The target is a VOC domain-containing protein from Bacilli.

Target sequence: MKTPIVNRMNTIFVHVADLEKSAGWYCKLLGQKVTEPVENPVYNVKMNGATGLTLDAGPYGERERPQAGLYPLFNLHTEDIQEAYSWMESEDFAVDPEITRFDDFSFFNVKDPDGHIIMICTG

Starting nanobody (VHH), numbered sequentially rather than by an antibody scheme: QLQLVESGGGLVQAGGSMRLSCAASGMIRFITMGWHRQAPGKQRELVAAINDEVTEYDDSVKGRFTISRDNTKNTVYLQMNSLKVEDTAVYYCARIIFFFGRDGYWGQGTQVTVSS

Computed backbone of the complex, before any changes:
């Protein structure tokens, strides 16, 4: 069955309260330098795949501040879950107390500056 | 993996109150914890969930139940007020994992029976 919608995710938008702080956080996580200047309302995090990641500070201050949820927004891949966990713990990222392991994949969660849950996983 | 032990259940009259406790074998800071219940002949349902200051409640318990946590004791609580007969169920503490349909880790459950 064909639809006019292409099966491709263009961009994930993450609502953030402090664009500069969040840009720093995501760039540190992904091993890249912050591209200056960081100017409202958005910062486009460089991603190597087809799907972009945009930090969006607007429409901040108009109605609602970003609301952290109880569930991961999206995941990011690692080739070595233990190495990723150890590094993130040593850099004081707010990570889960332990790695969660299944037969076919492993993961742990991390909270960004706004409390958004991001999953780091294998698989 | 995280081990969870519930306590505090029992028999209570309708309109009464009860507090359930869930002791975790490890740190609960930063993870999503919840209470589920399963009434006879029904499917297990999420009652309340908490991660740090963020909470969610099933509509049937809003205003009557309060989830809270003590990170220093690695304990999650469920305060149940204005209990109704339909709140009768086995209550399970869980670490909630929403990944490929997996539910996470569960305790053994504690029975709550509300008599009219």
């Amino acid at each position: 069955m064909k639809t006019p919608i292409v099966n491709r995710m263009n961009t994930i938008f993450v609502h953030v309260a402090d664009l500069e702080k969040s840009a720093g956080w995501y760039c540190k996580l992904l091993g890249q330098k912050v591209t200056e200047p960081v100017e409202n309302p958005v910062y486009n995090v460089k991603m190597n795949g087809a799907t972009g990641l945009t930090l969006d500070a607007g429409p901040y201050g108009e109605r609602e501040r970003p609301q952290a949820g109880l569930y991961p927004l999206f995941n990011l891949h690692t080739e070595d879950i233990q190495e990723a966990y150890s590094w993130m713990e040593s850099e004081d990222f707010a990570v889960d107390p332990e790695i969660t392991r299944f037969d076919d994949f492993s993961f742990f969660n991390v909270k960004d500056p706004d409390g958004h849950i991001i999953m780091i996983c294998t698989g | 993996q995280l081990q969870l032990v519930e306590s505090g259940g029992g028999l209570v009259q309708a309109g009464g109150s009860m507090r359930l406790s869930c002791a975790a074998s490890g740190m609960i800071r930063f993870i999503t914890m919840g209470w589920h219940r399963q009434a006879p002949g029904k499917q297990r349902e999420l009652v309340a969930a908490i991660n740090d200051e963020v909470t969610e409640y099933d509509d049937s318990v809003k205003g009557r139940f309060t989830i809270s946590r003590d990170n220093t004791k690695n304990t999650v609580y469920l305060q149940m007020n204005s209990l109704k007969v339909e709140d009768t169920a086995v209550y399970y503490c869980a670490r909630i994992i929403f990944f490929f349909g997996r539910d996470g880790y569960w305790g053994q459950g504690t029975q709550v029976t509300v008599s009219s």

All structures and binding effects described here are computed predictions, and none has been tested in the lab.

## Ala49 to Phe

The first mutant swapped the binder's Ala49, a CDR2 residue that only grazed the target's Leu70, for Phe. The predicted verdict was a loss, so the starting design remained the template for the next swap. The mutant could not be placed on the target with confidence. A phenyl ring may simply have been too bulky for a spot that held a methyl group.

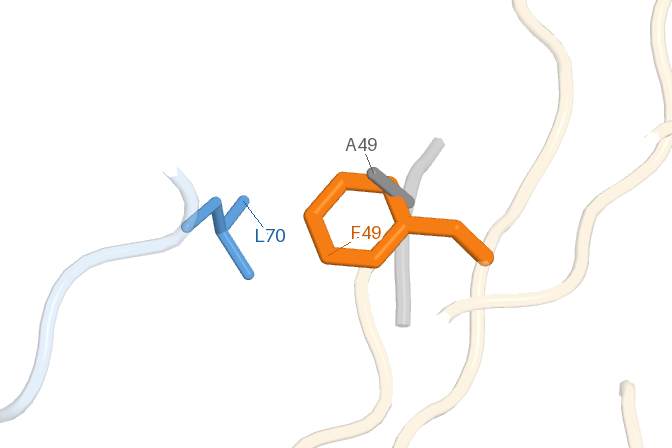
Ala49 to Phe beside the target's Leu70, with the old side chain in gray, the new one in orange and the target in blue. The close-ups each come from a single predicted structure, whose polar contacts are dashed; only those that persist from model to model count as bonds in the text.

## Phe100 to Arg

In CDR3, Phe100 rested against the target's Phe105 and was changed to Arg. Checked in silico, this looked like an upgrade, and it became the template. Arg100 still lay against Phe105 and added a hydrogen bond to the backbone of Gly123, the target's last residue. Its long stem probably stood in for the ring, while its charged tip made a bond that Phe could not.

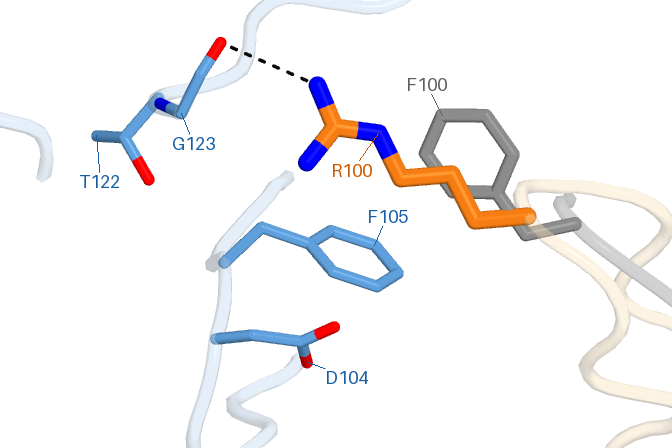
Phe100 to Arg, with the target's Asp104, Phe105, Thr122 and Gly123.

## Ile31 to Asn

Ile31, in CDR1, leaned on the target's Asp96. When Ile31 to Asn was introduced into the template, predicted binding declined, and the swap was dropped. No reliable binding arrangement emerged, leaving the cause uncertain. The branched hydrocarbon of Ile may have provided a fit that Asn lacked, even beside a charged neighbor.

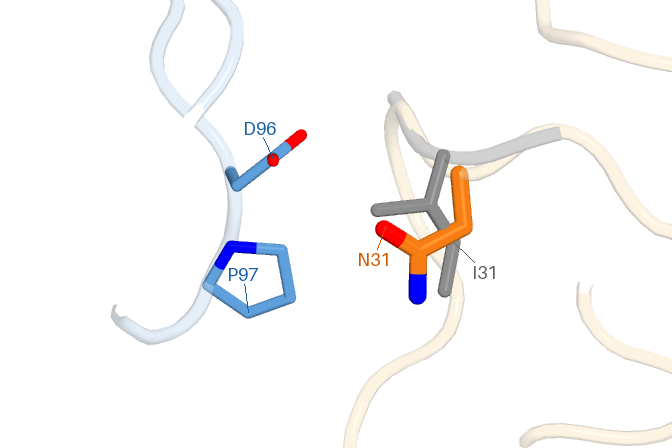
Ile31 to Asn, next to the target's Asp96 and Pro97.

## Arg102 to Leu

This mutant put Leu in place of CDR3's Arg102, which touched the target's Phe102 and Phe105 and formed a salt bridge with its Asp104. The computed result was a loss, and Arg stayed. There was no trustworthy model of the new complex, but Leu cannot pair with a carboxylate, so leaving Asp104 without its partner was a plausible cause.

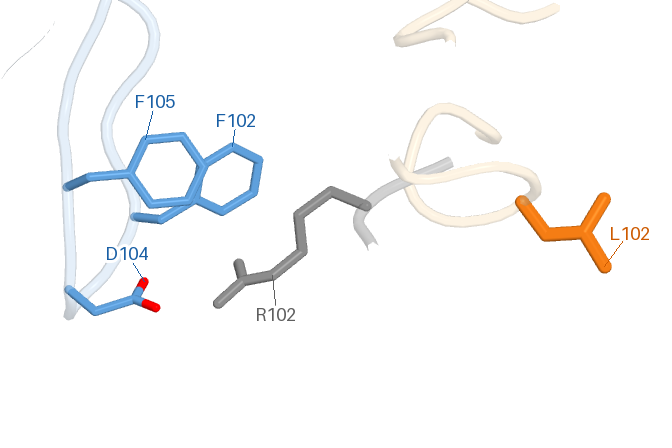
Arg102 to Leu, overlaid on the template's pose, with the target's Phe102, Asp104 and Phe105.

## Phe98 to Arg

Phe98, also in CDR3, sat against the target's Tyr71 and was replaced with Arg. In silico, this looked like a large upgrade, and the template now carried both Arg98 and Arg100. The new side chain kept the packing against Tyr71 and hydrogen-bonded to it as well. Tyrosine offers both a ring and a hydroxyl, and Arg likely suited that mixed character better than a purely nonpolar ring did.

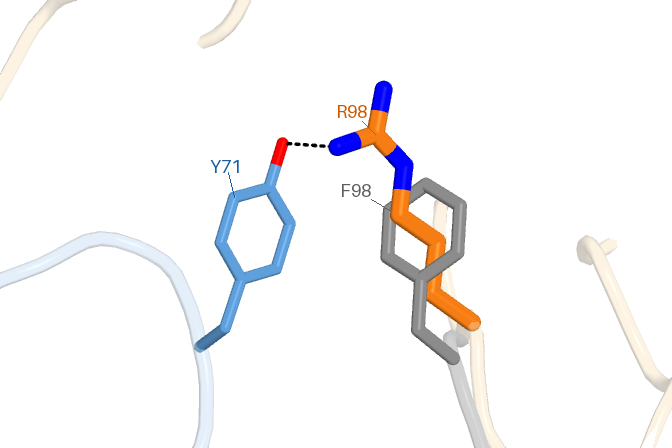
Phe98 to Arg, alongside the target's Tyr71.

## Phe99 to Leu

Between the two new arginines, Phe99 nestled against the target's Phe105 and Met119. With Leu in its place, modeled binding weakened, so the template kept Phe. Leu99 reached both residues plus the target's Phe107, while a contact with Phe105 shifted from the binder's Arg100 to its Arg102. Touching an extra neighbor was not enough, perhaps because a flat ring fitted this hydrophobic patch more closely than a branched chain.

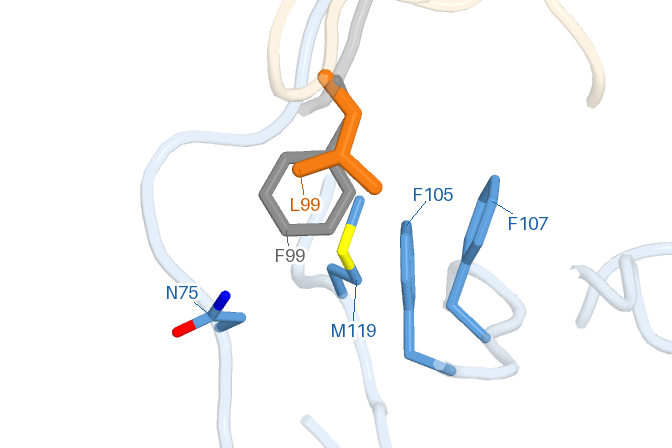
Phe99 to Leu, among the target's Asn75, Phe105, Phe107 and Met119.

## Arg95 to Phe

At the base of CDR3, Arg95 made a salt bridge with the target's Asp96 and a hydrogen bond with its Thr100. It was swapped for Phe. The prediction was a large loss, and Arg was retained.

Phe95 made neither bond and only brushed Thr100. Elsewhere, the binder's Arg98 lost its hydrogen bond to Tyr71. CDR2 contacts also shifted: Asn51 left the target's Lys111 for its Gly69 backbone and Leu70, and the binder's Glu53 paired with the target's Arg65. The damage probably reflected both the missing local bonds and this wider disturbance.

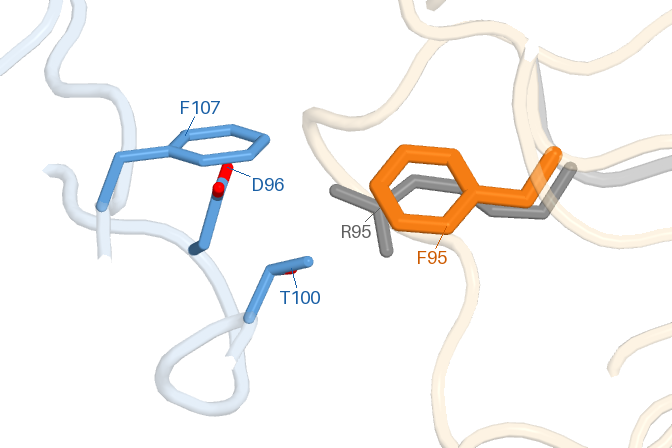
Arg95 to Phe, with the target's Asp96, Thr100 and Phe107.

## Phe30 to Glu

Phe30, in CDR1, lay against the target's Ala94 and was changed to Glu. The computational check pointed to a downgrade, leaving the template unchanged. Glu30 formed a salt bridge and a backbone hydrogen bond with the target's Lys111. However, the binder's Asn51 lost its own bond to that lysine, in the same CDR2 shift seen with Phe95. The new salt bridge may have come at the expense of an existing partnership.

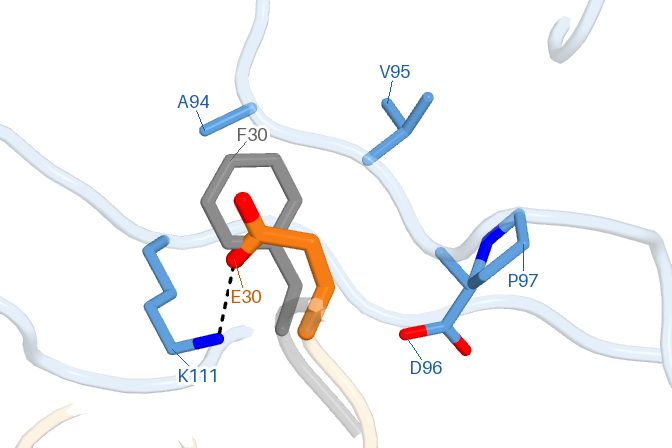
Phe30 to Glu, near the target's Ala94, Val95, Asp96, Pro97 and Lys111.

## Asp52 to Ser

In CDR2, Asp52 held a salt bridge with the target's Lys111. When Ser was introduced here, predicted binding held about steady, and the template kept Asp. Ser52 hydrogen-bonded to the same lysine, suggesting that a small polar partner could serve about as well as a full negative charge.

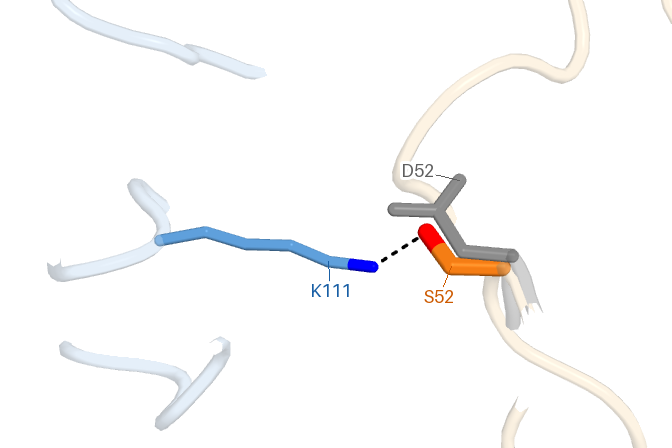
Asp52 to Ser, beside the target's Lys111.

## Asp52 to Leu

The same Asp52, paired with the target's Lys111, was next replaced with Leu. The modeled verdict was a loss, and the swap was set aside. Leu52 rested against the lysine but offered nothing to its charged amino group. Together with the Ser result, this suggested that the position needed a polar bond.

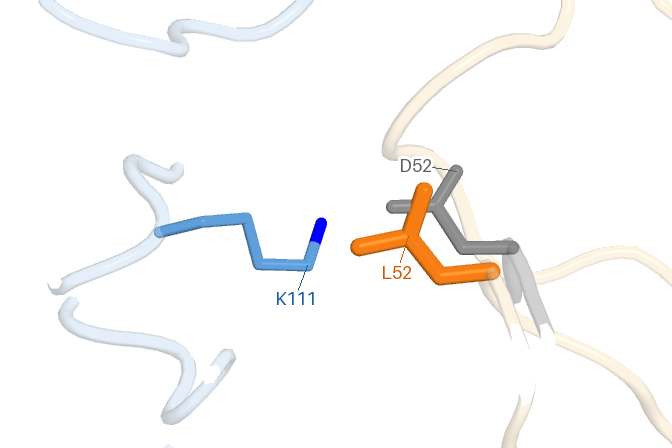
Asp52 to Leu, beside the target's Lys111.

## Phe30 to Asn

This mutant returned to Phe30, the CDR1 ring on the target's Ala94, and made it Asn. Checked in silico, it looked like a major upgrade, and Asn30 joined Arg98 and Arg100 in the template.

Asn30 hydrogen-bonded to the target's Asp96 and packed against both Asp96 and Lys111. Next door, the binder's Arg29 gained a hydrogen bond to the target's Val95 backbone and a contact with its Pro97. A neutral amide can donate a hydrogen bond to Asp96, which Phe cannot do, and it avoids the like-charge repulsion that Glu would face. That, along with the recruitment of Arg29, may explain the difference.

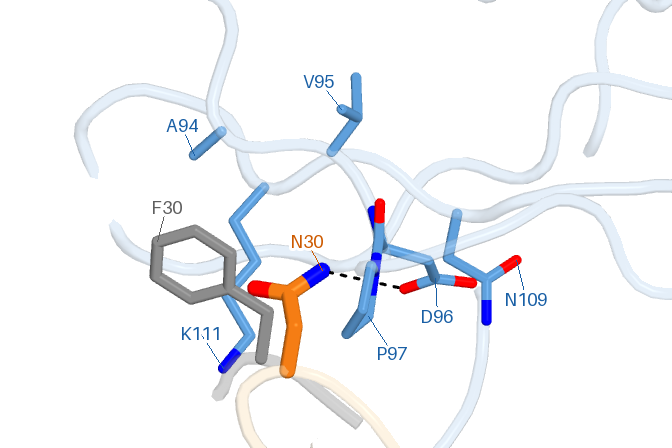
Phe30 to Asn, with the target's Ala94 through Pro97, Asn109 and Lys111.

## Phe99 to Trp

CDR3's Phe99 still sat on the target's Phe105 and Met119. When it was enlarged to Trp, expected binding fell, and Phe stayed. Trp99 touched the same pair. The binder's Glu56 and Arg95 regained bonds to the target's Tyr71 and Asp96, respectively, which the template no longer made, while Asn30 stopped packing against Asp96. These contacts did not clearly explain the decline, though the Leu and Trp results together suggested a site shaped for Phe.

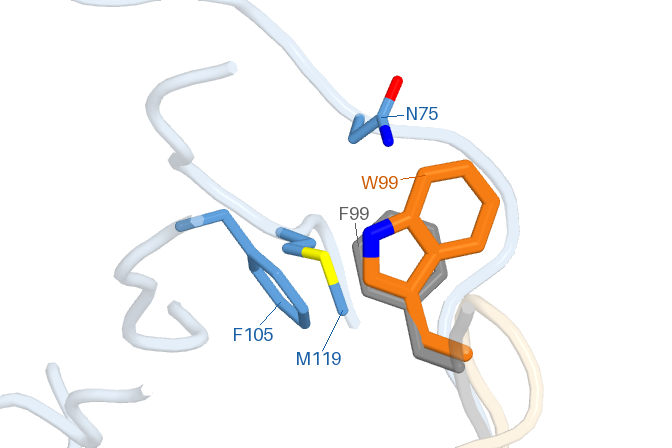
Phe99 to Trp, among the target's Asn75, Phe105 and Met119.

## Asp52 to Leu alongside Asn30

Asp52 to Leu was repeated on the template carrying Asn30, where Asp52 still formed its salt bridge with the target's Lys111. The prediction was again a loss, so Asp remained. Leu52 merely packed against the lysine. In CDR1, Arg29 let go of the target's Val95 and Pro97, and Asn30 traded its hydrogen bond to Asp96 for backbone-mediated bonds with Val95 and Lys111. The missing polar bond at position 52, common to both Leu mutants, was the likeliest cause.

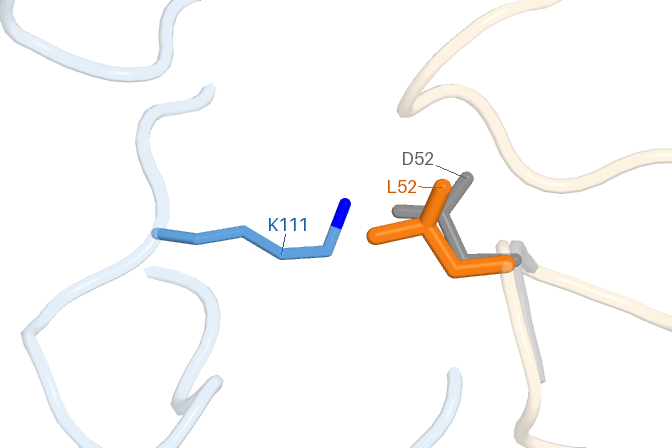
Asp52 to Leu in the Asn30 background, with the target's Lys111.

## Ile96 to Thr

The binder's Ile96, in CDR3, made only glancing contact with the target's Tyr71 and was swapped for Thr. In silico, this looked like a downgrade, and it was not kept. Thr96 was just as peripheral, but Arg29 lost its hold on the target's Val95 and Pro97, and Asn30 moved its hydrogen bond from Asp96 to the Val95 backbone. Added contacts from the binder's Thr32 to Tyr71 and from Arg95 to Asp96 apparently did not compensate. Ile96 may have mattered indirectly, by supporting the binding loops.

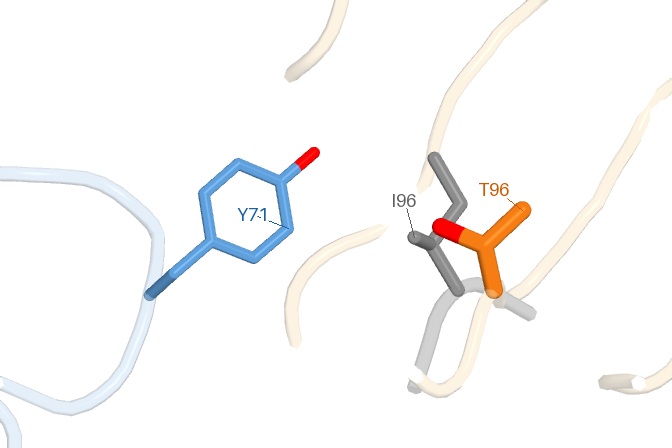
Ile96 to Thr, near the target's Tyr71.

## Val54 to Ser

Val54, in CDR2, lay along the target loop formed by Ala68, Gly69 and Leu70. Once Ser took its place, computed binding dropped, so the template kept Val. Ser54 hydrogen-bonded to the Ala68 backbone but packed only against Leu70. The earlier CDR2 shift also returned, taking Asn51 away from the target's Lys111. Broad nonpolar contact with this loop was probably worth more than the new hydrogen bond.

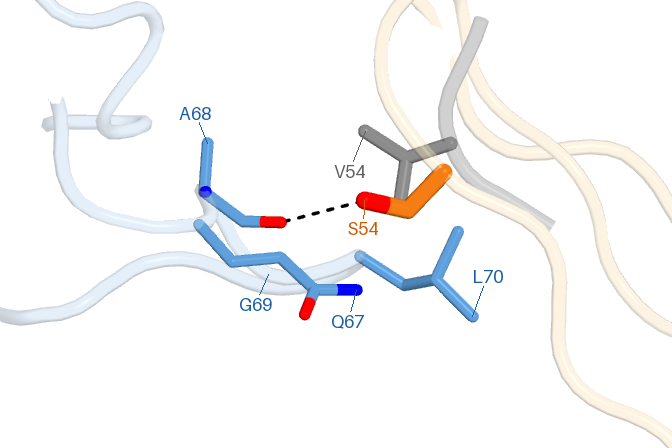
Val54 to Ser, along the target's Gln67, Ala68, Gly69 and Leu70.

## Arg102 to His

Here His replaced CDR3's Arg102, which lay against the target's Phe102 and Phe105 and formed a salt bridge with Asp104. The predicted verdict was neutral, and Arg stayed in the template. His102 touched both rings and hydrogen-bonded to Asp104. Unlike Leu, it could combine packing with a polar bond, which likely explained why it was tolerated.

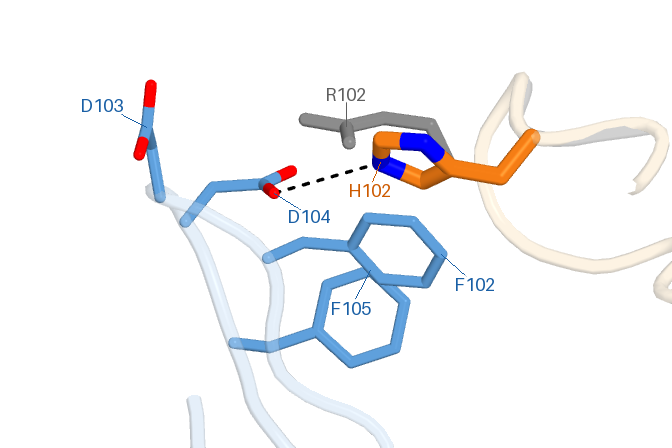
Arg102 to His, with the target's Phe102, Asp103, Asp104 and Phe105.

## What this target wants from a binder

The best design carried Phe30 to Asn, Phe98 to Arg and Phe100 to Arg. It was predicted to bind far better than the starting nanobody, and its interface was modeled with confidence.

Final sequence: QLQLVESGGGLVQAGGSMRLSCAASGMIRNITMGWHRQAPGKQRELVAAINDEVTEYDDSVKGRFTISRDNTKNTVYLQMNSLKVEDTAVYYCARIIRFRGRDGYWGQGTQVTVSS

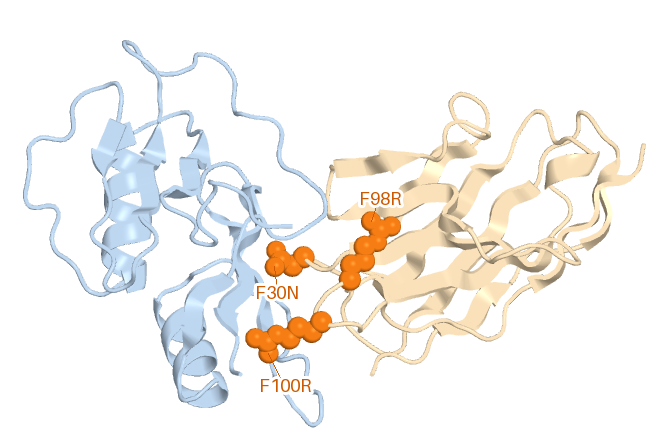
The whole final complex, with the target in pale blue, the binder in pale orange and the side chains that differ from the start as orange spheres.

In CDR3, the predictions favor side chains that both pack and hydrogen-bond around the target's aromatic residues. That means Arg98 on Tyr71, Arg100 on Phe105 and the Gly123 backbone, and Arg or His at binder position 102, reaching Asp104. They also favor keeping Arg95, which bonded to the target's Thr100 even when its salt bridge was absent, as in the final model.

Around the target's Asp96 and Lys111, the preference is for compact polar residues: Asn at binder position 30, and Asp or Ser at 52. Nonpolar residues are favored elsewhere, with the binder's Phe99 on the Phe105 and Met119 patch, Val54 on the Ala68 to Leu70 loop, and Ile31, Ala49 and Ile96 left as they were.

The predictions argue against purely hydrophobic replacements at binder positions 52, 95 and 102, a bulky ring at 49, and Glu at 30. They also favor judging each swap across the whole interface, since several mutants gained a bond in one place, lost contacts in another and ranked lower overall.